# Editing a minibinder against a Bacillaceae LXG domain-containing protein

A methionine, its flexible nonpolar side chain offered from a helix, marked the site studied on an LXG domain-containing protein from Bacillaceae. The starting design was a 73-residue minibinder. All structures and binding effects reported here were computed, and none was measured.

Target sequence: MANTIKQYGHALQLAGGNLVYISNKIYPQFADNGLIINPEQYYIDLKNAVNVAQTSVLCLENTIPPSFLVIEHTQLVSSFQGILNCLNNVFNTDSMDHLFELNEIELEKDFSSLKRIQEDLNQTTLKVMEKIRLQSSR

Starting binder sequence: NRAKRILRKFVKYLKKDDDEFDEEDEEFLELIEKDELTIDILIRFYKRARKKGGKGTAYLIFIVWVLVGDLPN

Computed backbone of the complex, before any changes:
């Protein structure tokens, strides 16, 4: 067994904290005209969210799960990779000017896959807990 | 120790919005403080919190992962 449940839990704690950071940074506030209130700050926040998502993917890819969680760990890595890809599609290093023109409807459309990925993360998290329960019951 | 620090921040955040935290949530936090949390209780809390709607879903996932790391197994 490469990692204990406790060691694996520590790796998940890091990824979870990064998920909270990303969630707090990727949704800007919109003015009455539908445009981003502070697009320069949002560019910085989005760049940081991309970097944190990339760090999370690398960290999870280098984590060896307990053998009974290999399937779920693969699903977690895939979900974080999906988040990274989604953020990269919105973030464009050549297109800070795009953020000055980006409206709420367009951003919601660009982030449409995040709702599905969040649902996948929720189901995988539940499955991880259920498998840990089975290991602990006997 | 790390889990308790994170939980105190989370509880403080939720209590500022009076309707997000009920008596069962308080009992859950007491079990964490007493080191009496089991995986069954954690699963019940997670399922219940999801039914209440999207109130910081990322925070719920994070809290669950922190608590999994603190379980005795």
């Amino acid at each position: 067994m490469a990692n204990t449940i406790k060691q694996y839990g520590h790796a998940l704690q890091l990824a979870g904290g990064n998920l909270v950071y990303i969630s707090n940074k990727i949704y800007p506030q919109f003015a009455d005209n539908g445009l981003i209130i502070n697009p320069e700050q949002y560019y910085i926040d989005l760049k940081n969210a991309v970097n944190v998502a990339q760090t999370s993917v690398l960290c999870l890819e280098n984590t060896i799960p307990p053998s009974f969680l290999v399937i779920e760990h693969t699903q977690l890595v895939s979900s974080f990779q999906g988040i990274l890809n989604c953020l990269n599609n919105v973030f464009n290093t050549d297109s800070m000017d795009h953020l000055f023109e980006l409206n709420e409807i367009e951003l919601e459309k660009d982030f449409s896959s995040l709702k599905r990925i969040q649902e996948d993360l929720n189901q995988t998290t539940l499955k991880v807990m259920e498998k840990i329960r089975l290991q602990s019951s006997r | 120790n790390r889990a308790k620090r994170i939980l105190r921040k989370f509880v403080k955040y939720l209590k500022k919005d009076d309707d997000e935290f009920d008596e069962e949530d308080e009992e859950f936090l007491e079990l964490i403080e007493k080191d009496e949390l089991t995986i069954d209780i954690l699963i019940r809390f997670y399922k219940r919190a999801r039914k209440k709607g999207g109130k910081g879903t990322a925070y719920l996932i994070f809290i669950v992962w922190v608590l999994v790391g603190d379980l005795p197994n």

Binder helix 3 surrounded that methionine, target M129, with I39, L42, I43 and Y46, while binder D40 and K47 formed salt bridges to target R133 and E130. Binder helix 4 lay across the target stretch from L12 to N24. Each mutant was made from, and compared with, the template, meaning the best binder so far.

## 1. K47R+F62T+V64L

Given K47R+F62T+V64L, the mutant was expected to fall short of the template in binding. In the template, K47 paired with target E130, F62 covered target Q13, G16, G17 and V20, and V64 touched target T125 and M129. Threonine offers less covering surface than phenylalanine, but the mutant had no reliable pose, and no single edit could be blamed.

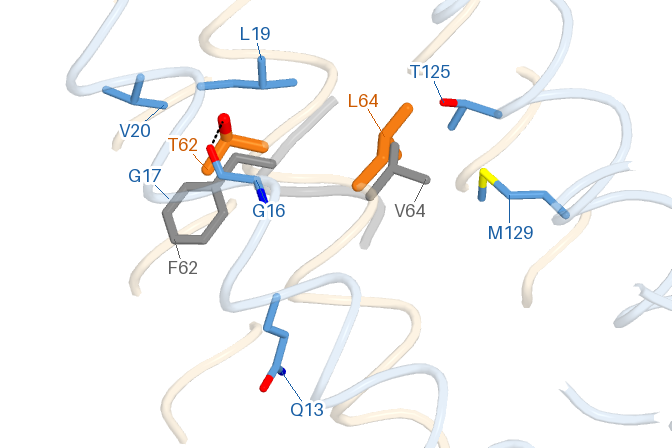
F62T and V64L near target G16, V20 and M129, with old side chains gray, new ones orange and target residues blue. Throughout, dashed lines are the polar contacts of just the one model drawn; a bond that most other predictions lack is treated as absent in the text.

## 2. I39L+W65L

For I39L+W65L, predicted affinity declined. I39 had rested on target M129, I132 and R133. W65 had filled a largely nonpolar pocket lined by target L12, A15, G16, L76, F80 and T125, hydrogen bonding to the last. Leucine is smaller than tryptophan and cannot make that bond, although the mutant's placement was too uncertain to establish a cause.

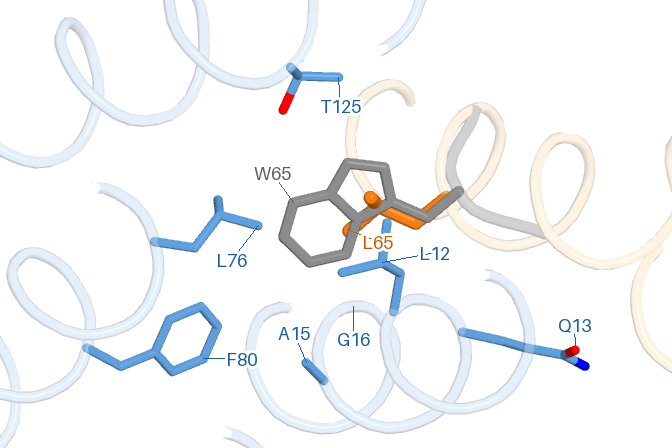
W65L among target L12, A15, G16, L76, F80 and T125.

## 3. V64S+P72L

As for V64S+P72L, the binder was predicted to bind better. At the end of helix 4, P72 had made no lasting contact, whereas L72 reached target I5 and I132. S64 only grazed target T125 and M129, which valine had contacted. The new nonpolar packing plausibly outweighed that loss, though neither edit was tested alone. Both entered the template.

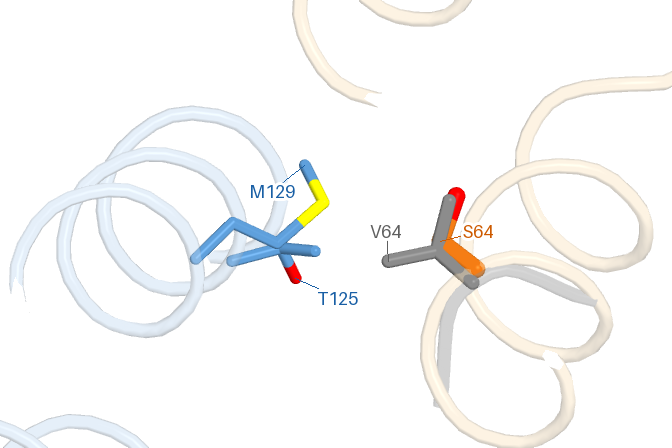
V64S beside target T125 and M129.

## 4. I39L

With I39L in place, predicted binding stayed level. Leucine kept isoleucine's contacts with target M129 and R133 and added I132, while binder A58 lost target L19. This helix 3 position appeared to accept either isomer, and the template retained I39.

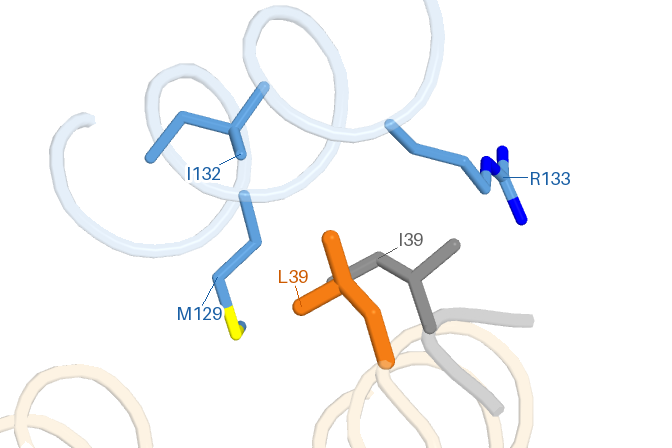
I39L against target M129, I132 and R133.

## 5. L42Y+Y46S+F62N

With L42Y+Y46S+F62N, modelled binding came out far weaker than for the template. L42 and Y46 had both covered target M129, Y46 had hydrogen bonded to target N122, and F62 had lain over target G16 to V20. Removing large rings from both helices while crowding M129 with another may have been too disruptive, but no dependable pose was available to show it.

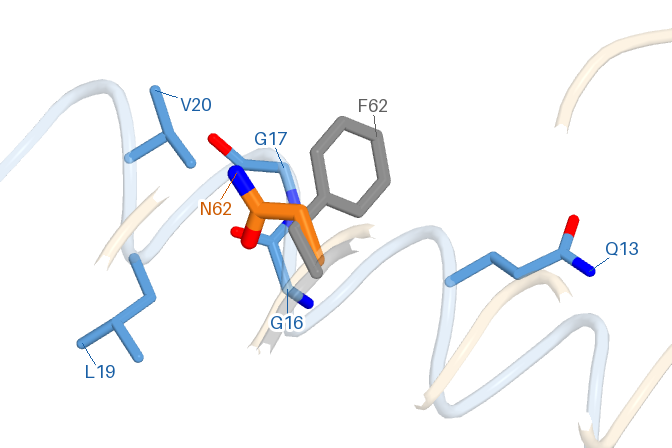
F62N near target G16, G17 and V20, with the mutant laid onto the earlier design's pose.

## 6. W65N+G69H+D70Q

Given W65N+G69H+D70Q, weaker binding was expected. W65 had occupied the target's L12 and L76 pocket, G69 had skimmed target Q13, and D70 had lacked a stable partner. Asparagine is a poor match for a nonpolar pocket, and histidine adds bulk at a close approach. Both explanations remained tentative because the mutant could not be placed with confidence.

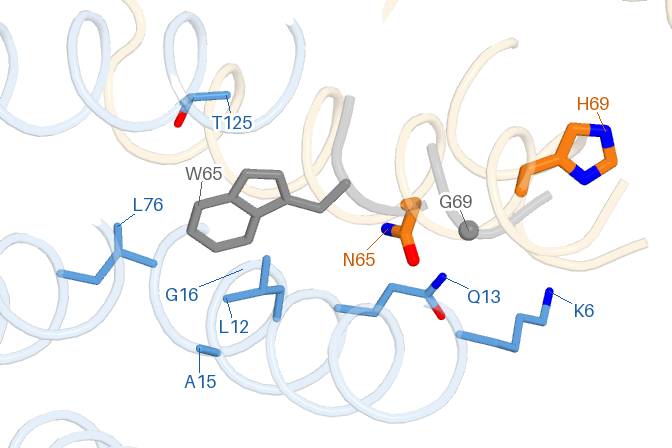
W65N and G69H near target L12, Q13 and L76, with the mutant laid onto the earlier design's pose.

## 7. R50M

Predicted affinity for R50M did not depart appreciably from the template's. On helix 3, R50 had formed a salt bridge with target E119 and lain against N122. Methionine gave up the bridge but kept N122 and added Q123, suggesting that a long neutral side chain could compensate. R50 was retained.

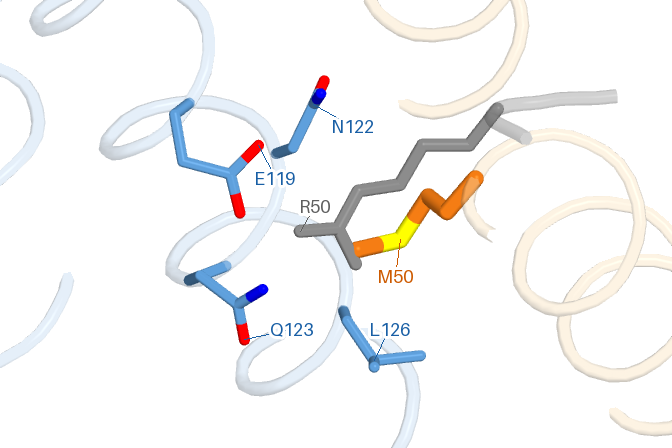
R50M beside target E119, N122 and Q123.

## 8. I61V+F62Q+W65L

As for I61V+F62Q+W65L, the binder ended up with better predicted binding. Position 61 shifted from target L19 to L121 and N122. Q62 left the target glycines that phenylalanine had covered, touched L19 and V20, and hydrogen bonded to S23. L65 stayed in the pocket, against target A15, G16 and F80.

Binder I39 also regained target I132, and Y46 bonded to the target N122 backbone. Smaller side chains may have let helix 4 settle differently. W65L had appeared in the weaker mutant 2, so its effect may depend on its neighbours. All three edits were carried forward.

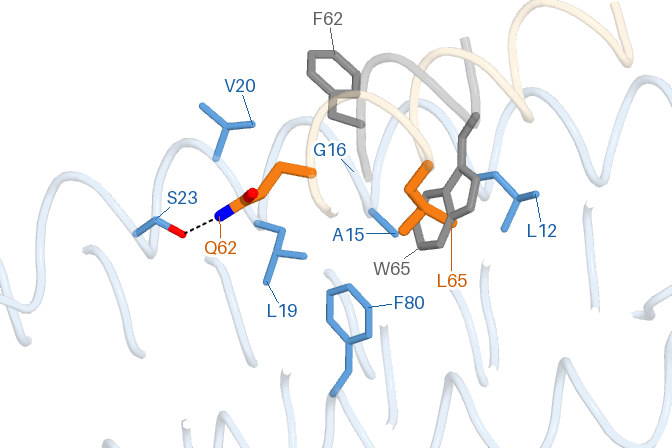
W65L and F62Q near target A15, G16, V20, S23 and F80.

## 9. Y46T

With Y46T in place, computed binding held about level. Threonine lost tyrosine's hydrogen bonds to target N122 and its contact with T125, but still touched L126 and M129. Binder L65 picked up target T125. The hydrogen bonds therefore seemed dispensable here, although the template kept Y46.

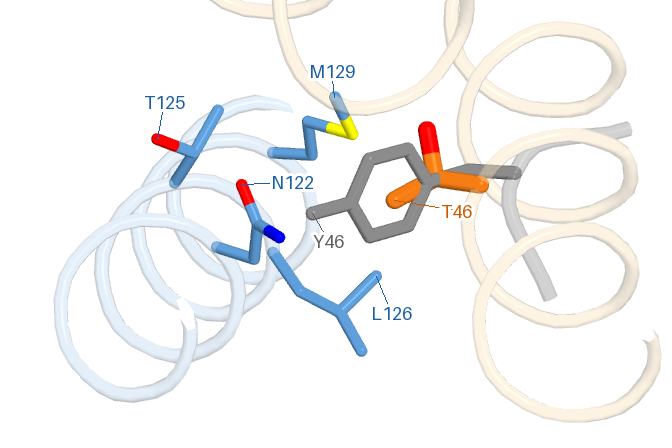
Y46T facing target N122, T125, L126 and M129.

## 10. V66S+G69N

With V66S+G69N, predicted binding came out weaker. V66 had rested on target G16, and G69 had only brushed target G9, L12 and Q13. Both new side chains hydrogen bonded to target Q13, and N69 also contacted G9 and bonded to the H10 backbone. Meanwhile, binder Q62 lost target L19 and S23, and I39 lost target I132. The added bonds may have come at the expense of fit elsewhere, and the pair was dropped.

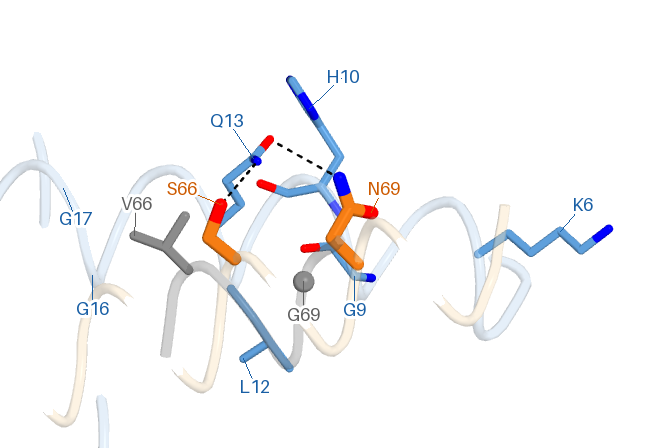
V66S and G69N near target G9, H10, Q13 and G16.

## 11. V68A+G69A

Given V68A+G69A, the mutant was expected to fall far short of the template. V68 had contacted target M129, and G69 had sat close to target G9, L12 and Q13. The edits removed nonpolar surface at one position and added a methyl group where space was probably scarce. Without a trustworthy pose, their effects could not be separated.

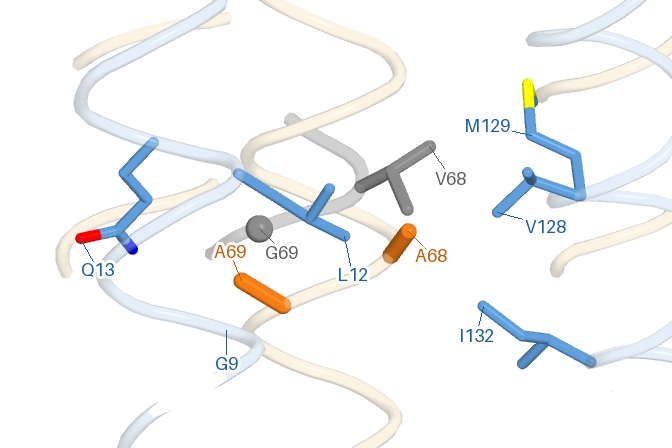
V68A and G69A near target G9, L12, Q13 and M129.

## 12. I43G+Y59F+L65F

For I43G+Y59F+L65F, predicted affinity declined sharply, and no reliable pose emerged. I43 had spanned target M129, E130 and R133, Y59 had grazed target V20 and N24, and L65 had sat in the pocket by target F80. Glycine removes the side chain and tends to destabilize helices, making I43G a plausible but unproven cause.

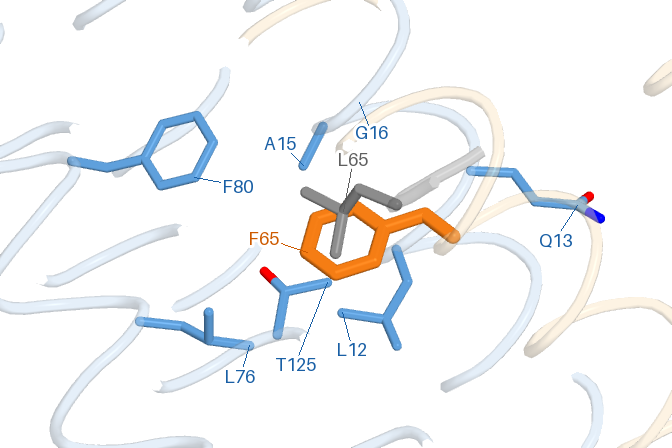
L65F among target L12, A15, G16, L76 and F80.

## 13. R2E

As for R2E, the binder was predicted to bind about as well as before. On helix 1, R2 had only skimmed target Q13, L14, G17 and N18, and glutamate made no persistent contact. Charge reversal presumably mattered little because arginine was so loosely engaged in this template. R2 stayed.

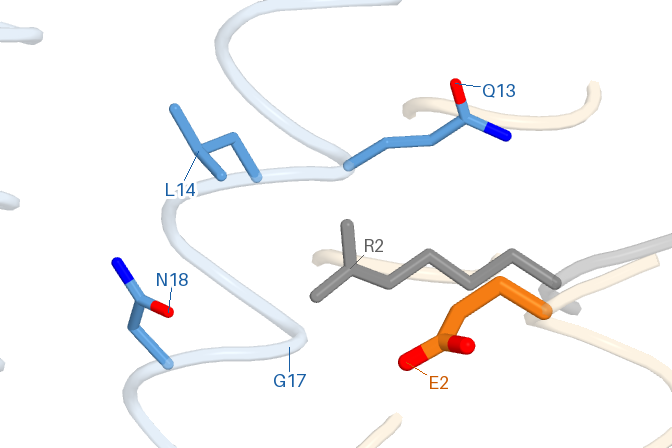
R2E near target Q13, L14, G17 and N18.

## 14. T57N

With T57N in place, predicted binding rose. Neither residue held a stable target contact from this helix 4 position, and binder V61 and Q62 lost packing against target L121, N122 and L19. The contacts did not explain the gain. N57 joined the template.

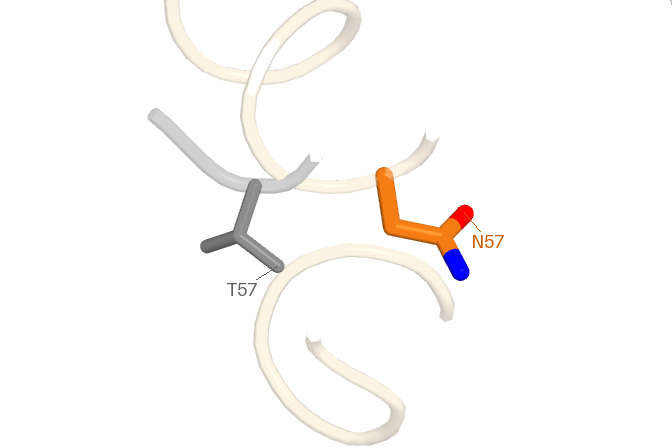
T57N, with no target residue close enough to be drawn.

## 15. V66S

With V66S, modelled binding came out stronger than for the template. Serine kept valine's contact with target G16, added Q13 and hydrogen bonded to the Q13 backbone, although binder K47 lost its salt bridge to target E130. A small hydroxyl side chain apparently suited this close approach to the target helix. The result also cast suspicion on G69N in mutant 10, though that template lacked N57. S66 was carried forward.

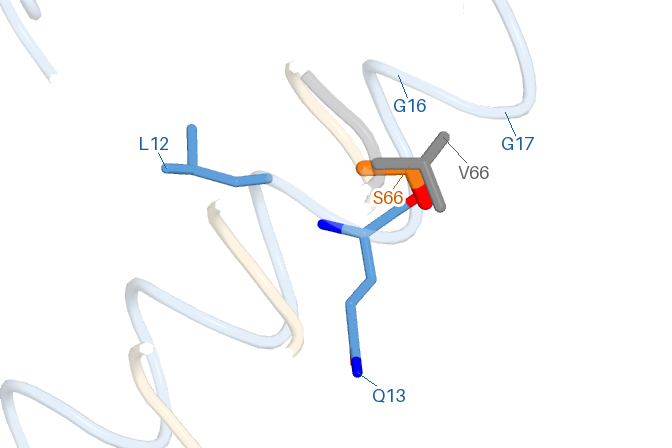
V66S beside target Q13 and G16.

## 16. I39L+Y59M+G69N

Given I39L+Y59M+G69N, far weaker binding was expected. L39 lost isoleucine's contact with target M129, and M59 only grazed target V20, on which tyrosine had rested. N69 again hydrogen bonded to target H10 and Q13, but binder L65 lost target G16, I63 lost target V20, and R2 lost its bond to target Q13. A side chain at 69 may have wedged the helices apart, although G69N was never tested alone.

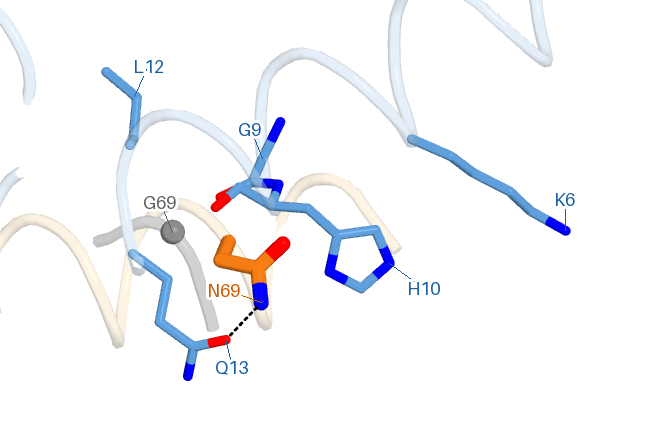
G69N against target G9, H10 and Q13.

## 17. R50S

Predicted affinity for R50S fell far below the template's. Serine lost arginine's salt bridge to target E119 and scarcely reached N122, while binder R2 disengaged from target Q13. Since methionine had been tolerated in an earlier template, the length needed to cover N122 probably mattered more than the charge.

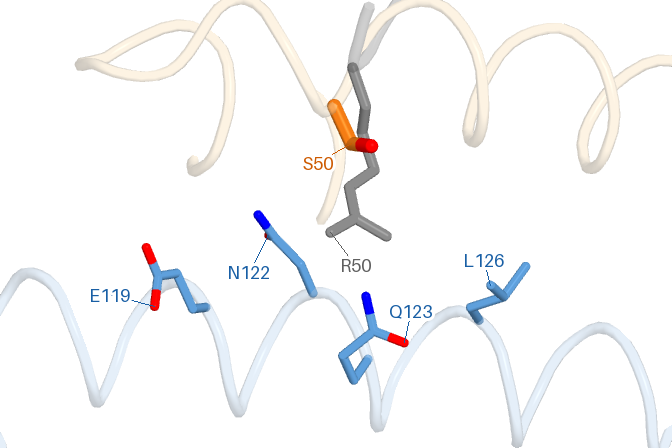
R50S near target E119 and N122.

## 18. R2K

As for R2K, the binder was predicted to bind worse. In this template R2 lay against target Q13 and hydrogen bonded to its backbone. Lysine held no stable contact, and binder S66 also lost Q13. Positive charge alone was apparently insufficient. The contrast with R2E suggested that arginine mattered only once it had engaged Q13. R2 was retained.

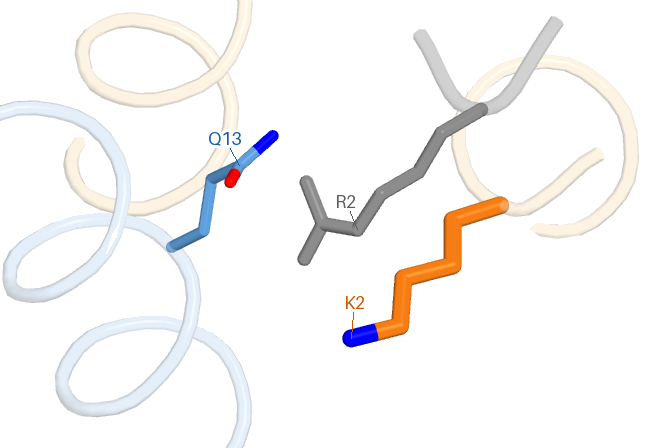
R2K beside target Q13.

## Final design and target preferences

The best design was mutant 15, which carried T57N+I61V+F62Q+V64S+W65L+V66S+P72L. It was predicted to bind far better than the starting design, with a confidently modelled interface.

Final binder sequence: NRAKRILRKFVKYLKKDDDEFDEEDEEFLELIEKDELTIDILIRFYKRARKKGGKGNAYLVQISLSLVGDLLN

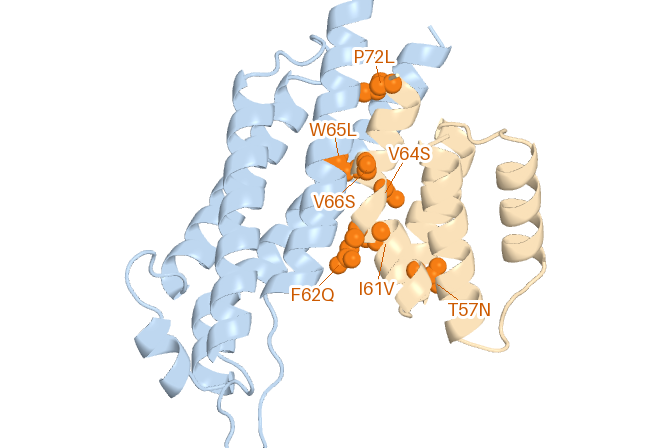
The final complex, with the target pale blue, the binder pale orange and side chains that differ from the start as orange spheres.

The predictions favored nonpolar cover around target M129, supplied by binder I39, L42, I43, Y46 and V68, with D40 pairing with target R133 alongside. Leucine at 39 and threonine at 46 were each tolerated alone. Binder position 50 called for a long side chain, arginine or methionine, against target N122.

On helix 4, the favored design placed L65 in the pocket by target L12, G16, L76 and T125, L72 against target I5, G9 and I132, and Y59 and I63 on target V20. Both leucines arrived with other edits, so their individual contributions were unresolved. Target Q13 was the polar focus, hydrogen bonding through its backbone to binder S66 and R2, and also bonding to D70 and N73. Asparagine was favored at 57 for reasons the contacts did not reveal.

The predictions disfavored serine at binder position 50 and lysine in place of an engaged R2. On the weaker evidence of combined edits, they also argued against stripping side chains from 43 or 68 and against replacing G69, since every mutant with a side chain there was predicted to bind worse, even when it added hydrogen bonds.